Side-chain changes in a minibinder against a DUF3168 domain-containing protein

The target is a DUF3168 domain-containing protein from Pseudonocardiaceae: MDIAAVKAAAAAAVEAHVAGLRCFAFVPDAISPPAFFVAEVEVEYDGTFGRGMDTVYLTCRLLVSHATDRTGQEQLDGYLRGAGPLSVKQAIEADPSLGGVCDAVRVQRVSGYGLYEHSNSQYYGAEWRVLIIGRGN

The starting binder is: NNNGSLSAEDVREINAQALKMIDDEELDKLEKPLEKLLDLMERYRGDPDLLLRKLEEFRREIERRDPELAREFEEILRNVMEEIRRRAAQ

Folding the sequences together gives this model.
Amino acid sequence: MDIAAVKAAAAAAVEAHVAGLRCFAFVPDAISPPAFFVAEVEVEYDGTFGRGMDTVYLTCRLLVSHATDRTGQEQLDGYLRGAGPLSVKQAIEADPSLGGVCDAVRVQRVSGYGLYEHSNSQYYGAEWRVLIIGRGN
Amino acid sequence: NNNGSLSAEDVREINAQALKMIDDEELDKLEKPLEKLLDLMERYRGDPDLLLRKLEEFRREIERRDPELAREFEEILRNVMEEIRRRAAQ
Repeated sequence: MDIAAVKAAAAAAVEAHVAGLRCFAFVPDAISPPAFFVAEVEVEYDGTFGRGMDTVYLTCRLLVSHATDRTGQEQLDGYLRGAGPLSVKQAIEADPSLGGVCDAVRVQRVSGYGLYEHSNSQYYGAEWRVLIIGRGN
Repeated sequence: NNNGSLSAEDVREINAQALKMIDDEELDKLEKPLEKLLDLMERYRGDPDLLLRKLEEFRREIERRDPELAREFEEILRNVMEEIRRRAAQ
């Protein structure tokens, strides 16, 4: 499974679904909130029931402005929902193959709602853990 | 007589159904059997009879190794095998 393609496909899926959200397959230097990016990758080789597929976990982070108003809080709630025009989970799961780069994708959970420091600035944010299953070329 | 290979679309649709049967809370424990299911579907989609035999072998392997996991994954496997038979007969 091509890890770079998987990261890019996840970012593209969110960008296509969620209006006004800047999405990156990599950790950007500077944040112009709201921003979404793939922060971490974990790869598991060889399954319990034999070889054939790789399992990849992405940790994706979304950062919003530290300054809050009702509009900003409403958007943040929308990103966290399981469905809706701002839902990150729905965006990633819309195509189980992420445009053909994998065989299955599921967002397992969202967590870590709180403060994040990024490039010496503070933001509110959360993290999505994404399960991806597929084969290597 | 050709029993009808599963198309790539058939495999994607069957796998999507299987994935939808797994609740978010179950993903961690069902990830490994799901991984094997996806591998068998792609590897043997050209021969549905062989695929069904491989899935039955897999079901018995899960039962032998982890009976509780076998019970939790049984409905998923049953649905997949039914869909294979249905699509291969068309």

The structures and binding effects described here are plausible, but all are predictions rather than measurements.

1. First, the L19V/R43V variant versus the starting design: it is predicted to bind far more weakly. In the starting binder, L19 on helix 1 rests against target A104 and hydrogen-bonds through its backbone to target R106, while R43 on helix 2 only grazes the target. The variant cannot be placed reliably, so its contacts are unknown, and neither change can be blamed alone. Both are dropped.

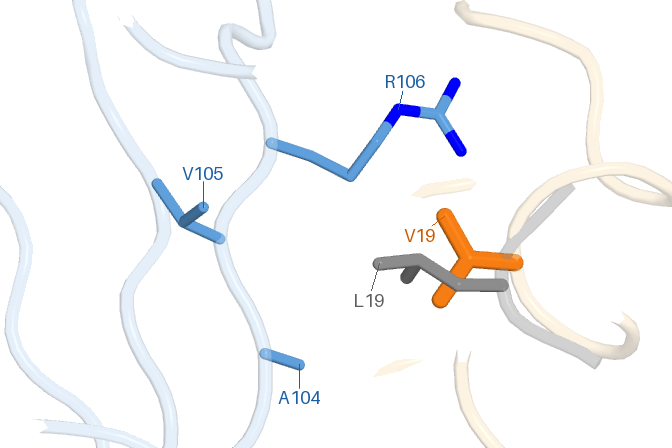
L19V laid onto the earlier design's pose, with the old side chain gray, the new one orange, and target A104, V105 and R106 blue. In every panel, a dashed line is a polar contact in that particular model; the description keeps to bonds found in a majority of the models.

2. The binder with N15F should bind less avidly than the starting design. Binder N15, on helix 1, has no lasting contact with the target, and the variant has no dependable bound structure. The contacts therefore offer no explanation, and the starting design stays.

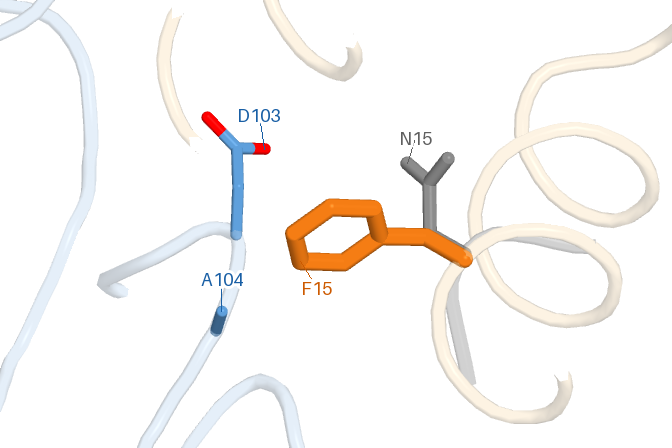
N15F laid onto the earlier design's pose, with target D103 and A104.

3. Consider F58D, which greatly worsens predicted binding. Binder F58, on helix 3, lies against F49 in a target loop. The variant's placement is uncertain, but a short, charged aspartate is probably a poor partner for that aromatic ring. F58 is retained.

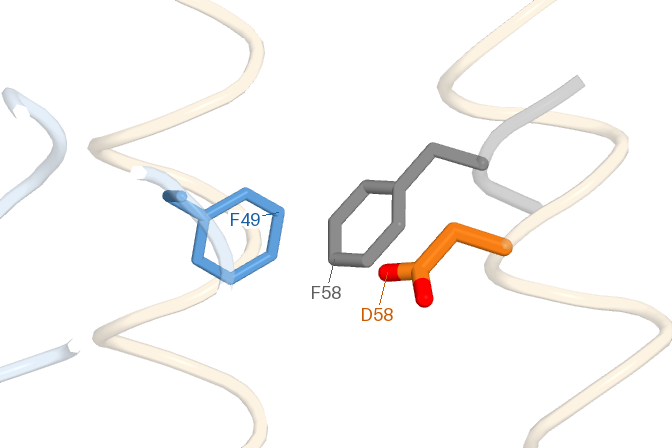
F58D beside target F49.

4. For the L19Y/E35T variant, predicted affinity falls far below that of the starting design. Binder L19 sits against target A104, while binder E35, on helix 2, touches target M53 and I133 and hydrogen-bonds to T55. One side chain grows and the other shrinks, and the resulting complex is too uncertain to interpret. The two effects cannot be separated, and neither change is kept.

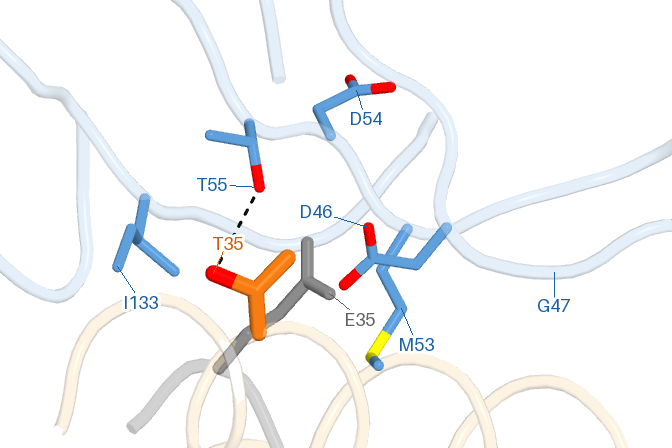
E35T with target M53, T55 and I133.

5. The binder is altered by L19W, and its modelled grip is greatly loosened. No trustworthy pose shows what becomes of the contacts with target A104 and R106. This time position 19 changes alone, which suggests that a large ring fits poorly there. Valine and tyrosine also appear in much weaker variants, though alongside other changes. Leucine stays.

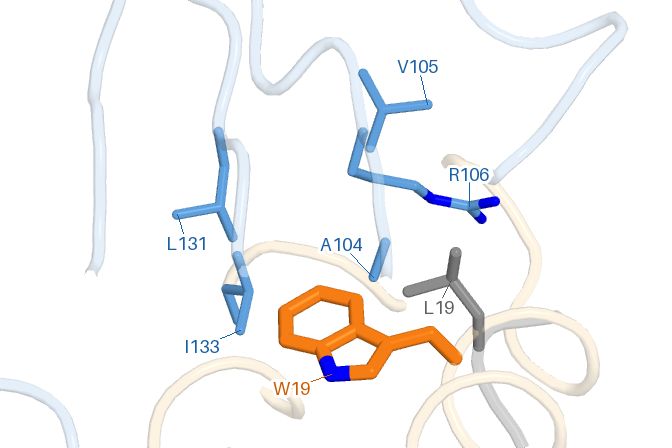
L19W with target A104, R106, L131 and I133.

6. As a result of D28F, predicted affinity is essentially neither gained nor lost. Binder D28, on helix 2, makes a hydrogen bond to target Q108 and a salt bridge to target R109, whereas phenylalanine finds no steady partner. Other contacts shift, with binder E31 moving its hydrogen bond from target T55 to Y57. The aspartate's bonds may be worth little more than those it could make with water. The change is not kept.

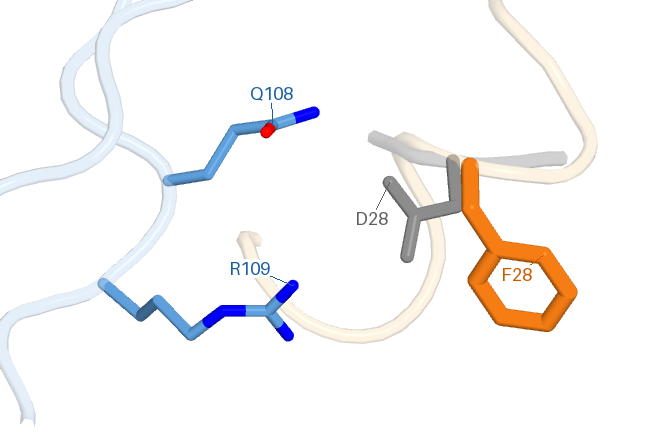
D28F with target Q108 and R109.

7. Next, the E31I variant versus the starting design: it is predicted to bind more tightly. Binder E31, on helix 2, hydrogen-bonds to target T55 and touches L131, but it also lies near the negative charge of target E44. Isoleucine settles against target Y57 and L131. Removing the repulsion and covering this nonpolar part of the strands probably outweigh the lost hydrogen bond. This variant becomes the best design so far.

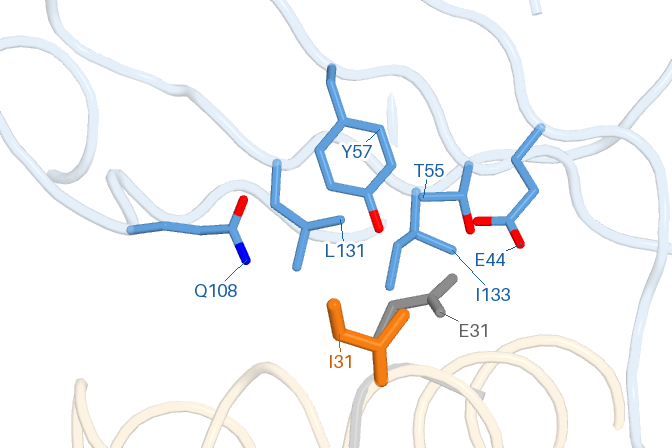
E31I with target E44, T55, Y57 and L131.

8. The binder with E42M should bind more avidly than the best design so far. Binder E42, on helix 2, only brushes target R135, while methionine reaches target M53 and D103. On helix 1, binder R12 also gains contact with target S97 and a salt bridge to D103, although binder L34 leaves target I133. The benefit may come from the flexible nonpolar side chain, the newly engaged arginine, or both. E42M is carried forward with E31I.

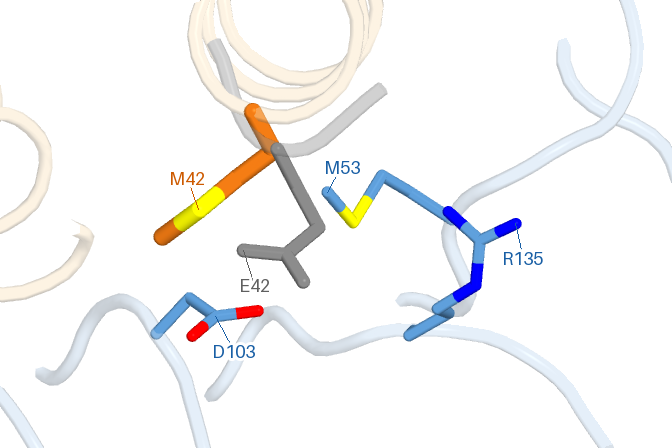
E42M with target M53, D103 and R135.

9. Consider R12K, which tends to worsen binding in the predictions. Lysine keeps the positive charge but pairs with target D95, giving up arginine's contacts with target S97 and D103. Binder M42 also loses its hold on target M53 and D103. Charge alone seems insufficient here, and arginine's longer reach and broad guanidinium group may help seat this part of the binder. R12 is retained.

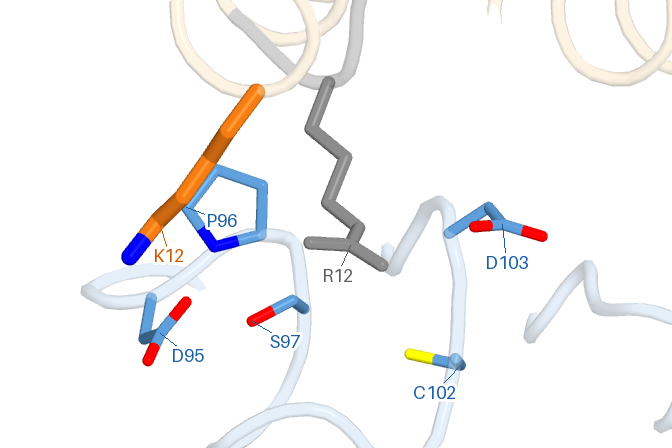
R12K with target D95, S97 and D103.

10. For the N15F variant, predicted affinity rises relative to the best design so far. Binder N15 only skims target D103 and A104, whereas phenylalanine lies against the nonpolar side chains of target A104 and I133. Recall that the same change is unfavorable in step 2. The binder now carries E31I and E42M, which may position helix 1 so that the ring can use this patch. A change's value can depend on the rest of the sequence. N15F is kept.

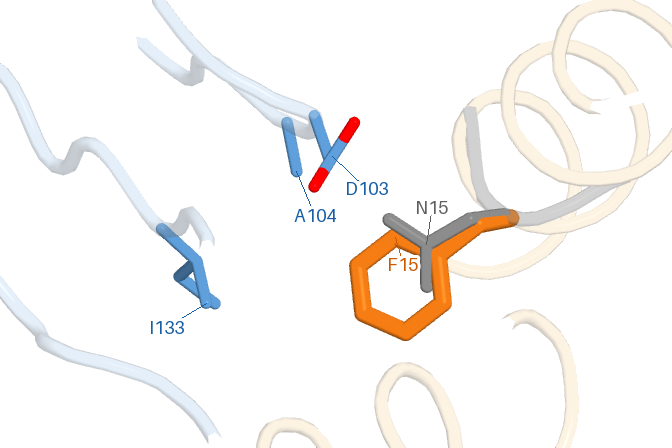
N15F with target D103, A104 and I133.

11. The binder is altered by E35N/R65F, and its modelled grip is tightened. Binder N35 preserves glutamate's contacts with target M53 and T55 and adds a hydrogen bond to the M53 backbone. On helix 3, binder F65 gives up arginine's hydrogen bond to the backbone of target T48 and rests against T48 and F49. Meanwhile, binder K32 trades its salt bridge with target E44 for a hydrogen bond to T48. Either the amide or the ring could account for the gain, and both go forward.

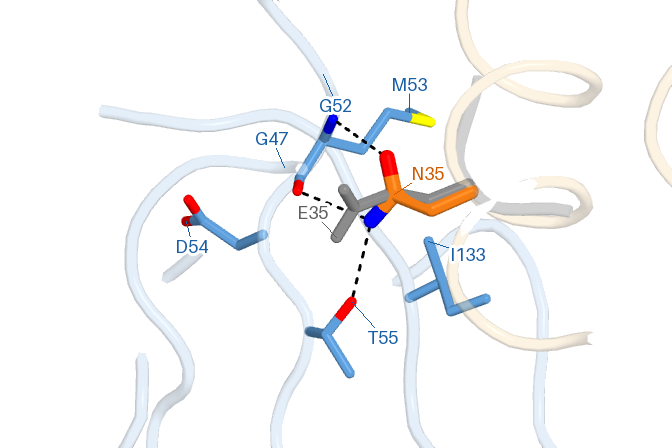
E35N with target G52, M53 and T55.

12. As a result of D24T, some predicted affinity is lost. Binder D24, early in helix 2, forms a salt bridge with target R106. Threonine instead touches target Q108 and hydrogen-bonds to its backbone, which apparently does not repay the lost charge pair. Compare step 6, where giving up a salt bridge has no clear cost: such pairs must be judged individually. D24 stays.

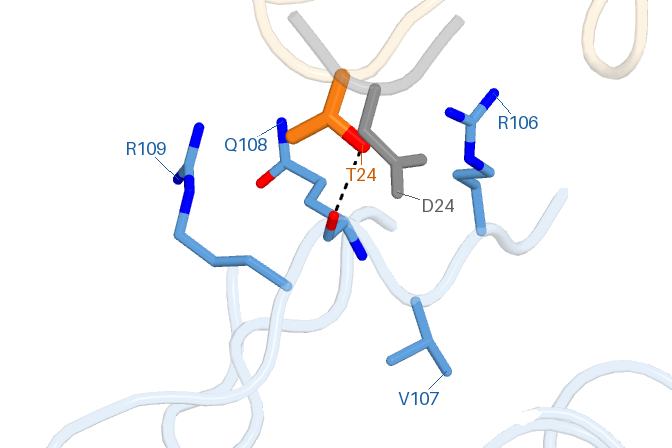
D24T with target R106 and Q108.

13. Now the I31E/N35I variant versus the best design so far: it is predicted to bind far more weakly. Binder E31 hydrogen-bonds to target Y57 and Q108 but brings a negative charge back beside target E44. Binder I35 reaches target I133 but cannot make asparagine's hydrogen bonds to target M53 and T55. Step 7 suggests that the glutamate is partly responsible, while the share due to N35I is unknown. Both are dropped.

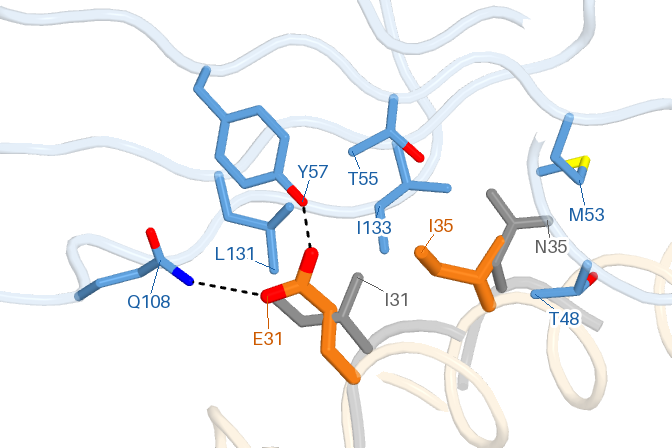
I31E/N35I with target M53, T55, Y57, Q108 and I133.

14. The binder with N35D should bind less avidly than the best design so far. Aspartate still hydrogen-bonds to target T55 and the M53 backbone, so the local contacts do not readily explain the result. A charged group may cost more to strip of water than a neutral amide, and binder K32 also loses its hydrogen bond to target T48. N35 is retained.

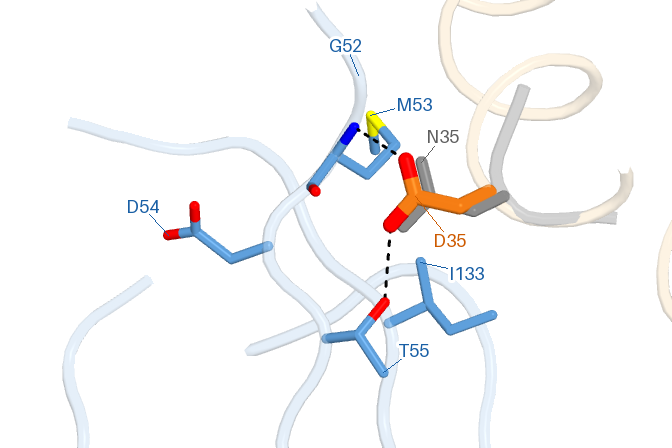
N35D with target G52, M53, D54 and T55.

15. Consider R43A, which greatly worsens predicted binding. Binder R43 has only a glancing contact with target R51, and alanine has no steady one, a difference too small to explain the effect. Farther away, binder K32 and P33 lose contact with target T48 and F49, respectively. The arginine may help indirectly to hold helix 2 against this loop, which would also fit step 1. R43 stays.

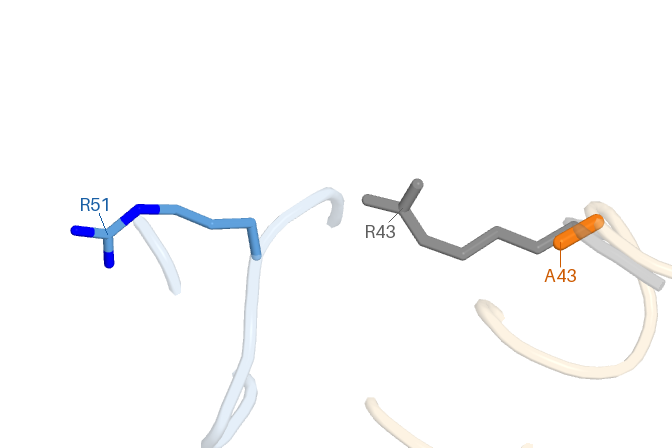
R43A beside target R51.

16. For the A16D/K32Q variant, predicted affinity stays about level with the best design so far. Binder position 16, on helix 1, touches target P96 with either side chain. Binder Q32 lies along target T48 and F49 as lysine does, also reaching G47 and hydrogen-bonding to the T48 backbone. Both changes may be tolerated because similar contacts survive, although opposing effects could also cancel. Neither is kept.

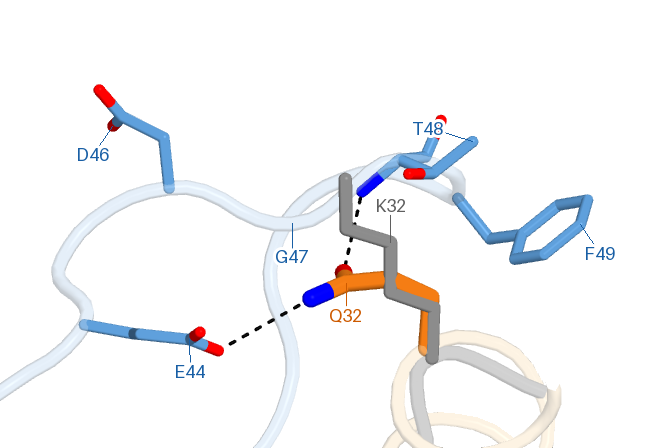
K32Q with target G47, T48 and F49.

17. The binder is altered by D28E, and its modelled grip stays much as it was. Glutamate keeps the hydrogen bond to target Q108 but loses the salt bridge to target R109. As in step 6, that bridge seems to contribute little. D28 is retained.

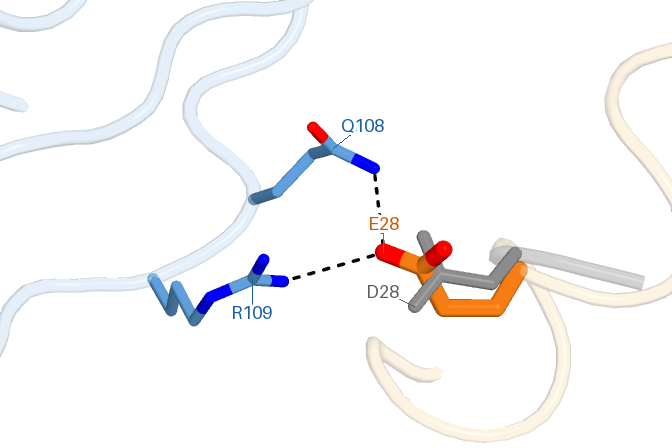
D28E with target Q108 and R109.

The best design overall comes from step 11, carries N15F/E31I/E35N/E42M/R65F, and is predicted to bind far better than the starting design: NNNGSLSAEDVREIFAQALKMIDDEELDKLIKPLNKLLDLMMRYRGDPDLLLRKLEEFRREIERFDPELAREFEEILRNVMEEIRRRAAQ

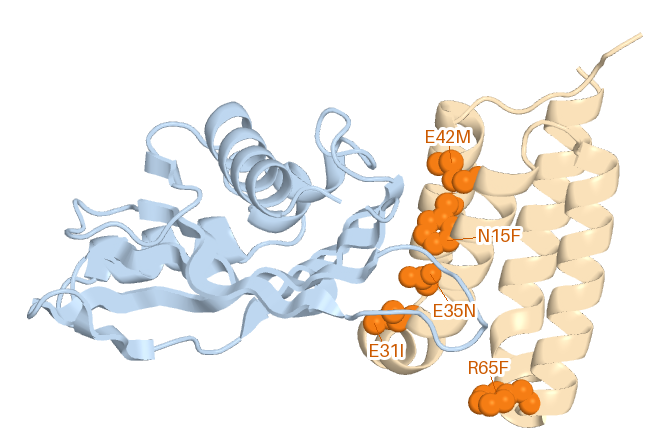
The final complex, with the target pale blue, the binder pale orange, and side chains that differ from the start as orange spheres.

Against this target, the predictions favor nonpolar side chains over the strands: binder F15 on target A104 and I133, and binder I31 on target Y57 and L131. F15 helps only in the design that already has I31 and M42, the latter lying against target D103. Target F49 is surrounded by binder helices 2 and 3, including the rings of F58 and F65, although the value of F65 alone is untested.

The predictions also favor particular polar side chains on the binder: arginine at 12 for target D103, aspartate at 24 for target R106, and a neutral amide at 35 for target T55 and the M53 backbone. Binder L19 and R43 are best preserved despite their modest direct contacts. Position 28 accepts quite different side chains, and positions 16 and 32 may allow some freedom. The binder changes to avoid are a negative charge at 31, 35 or 58, a bulky ring at 19, lysine at 12, and loss of the charged side chain at 24 or 43.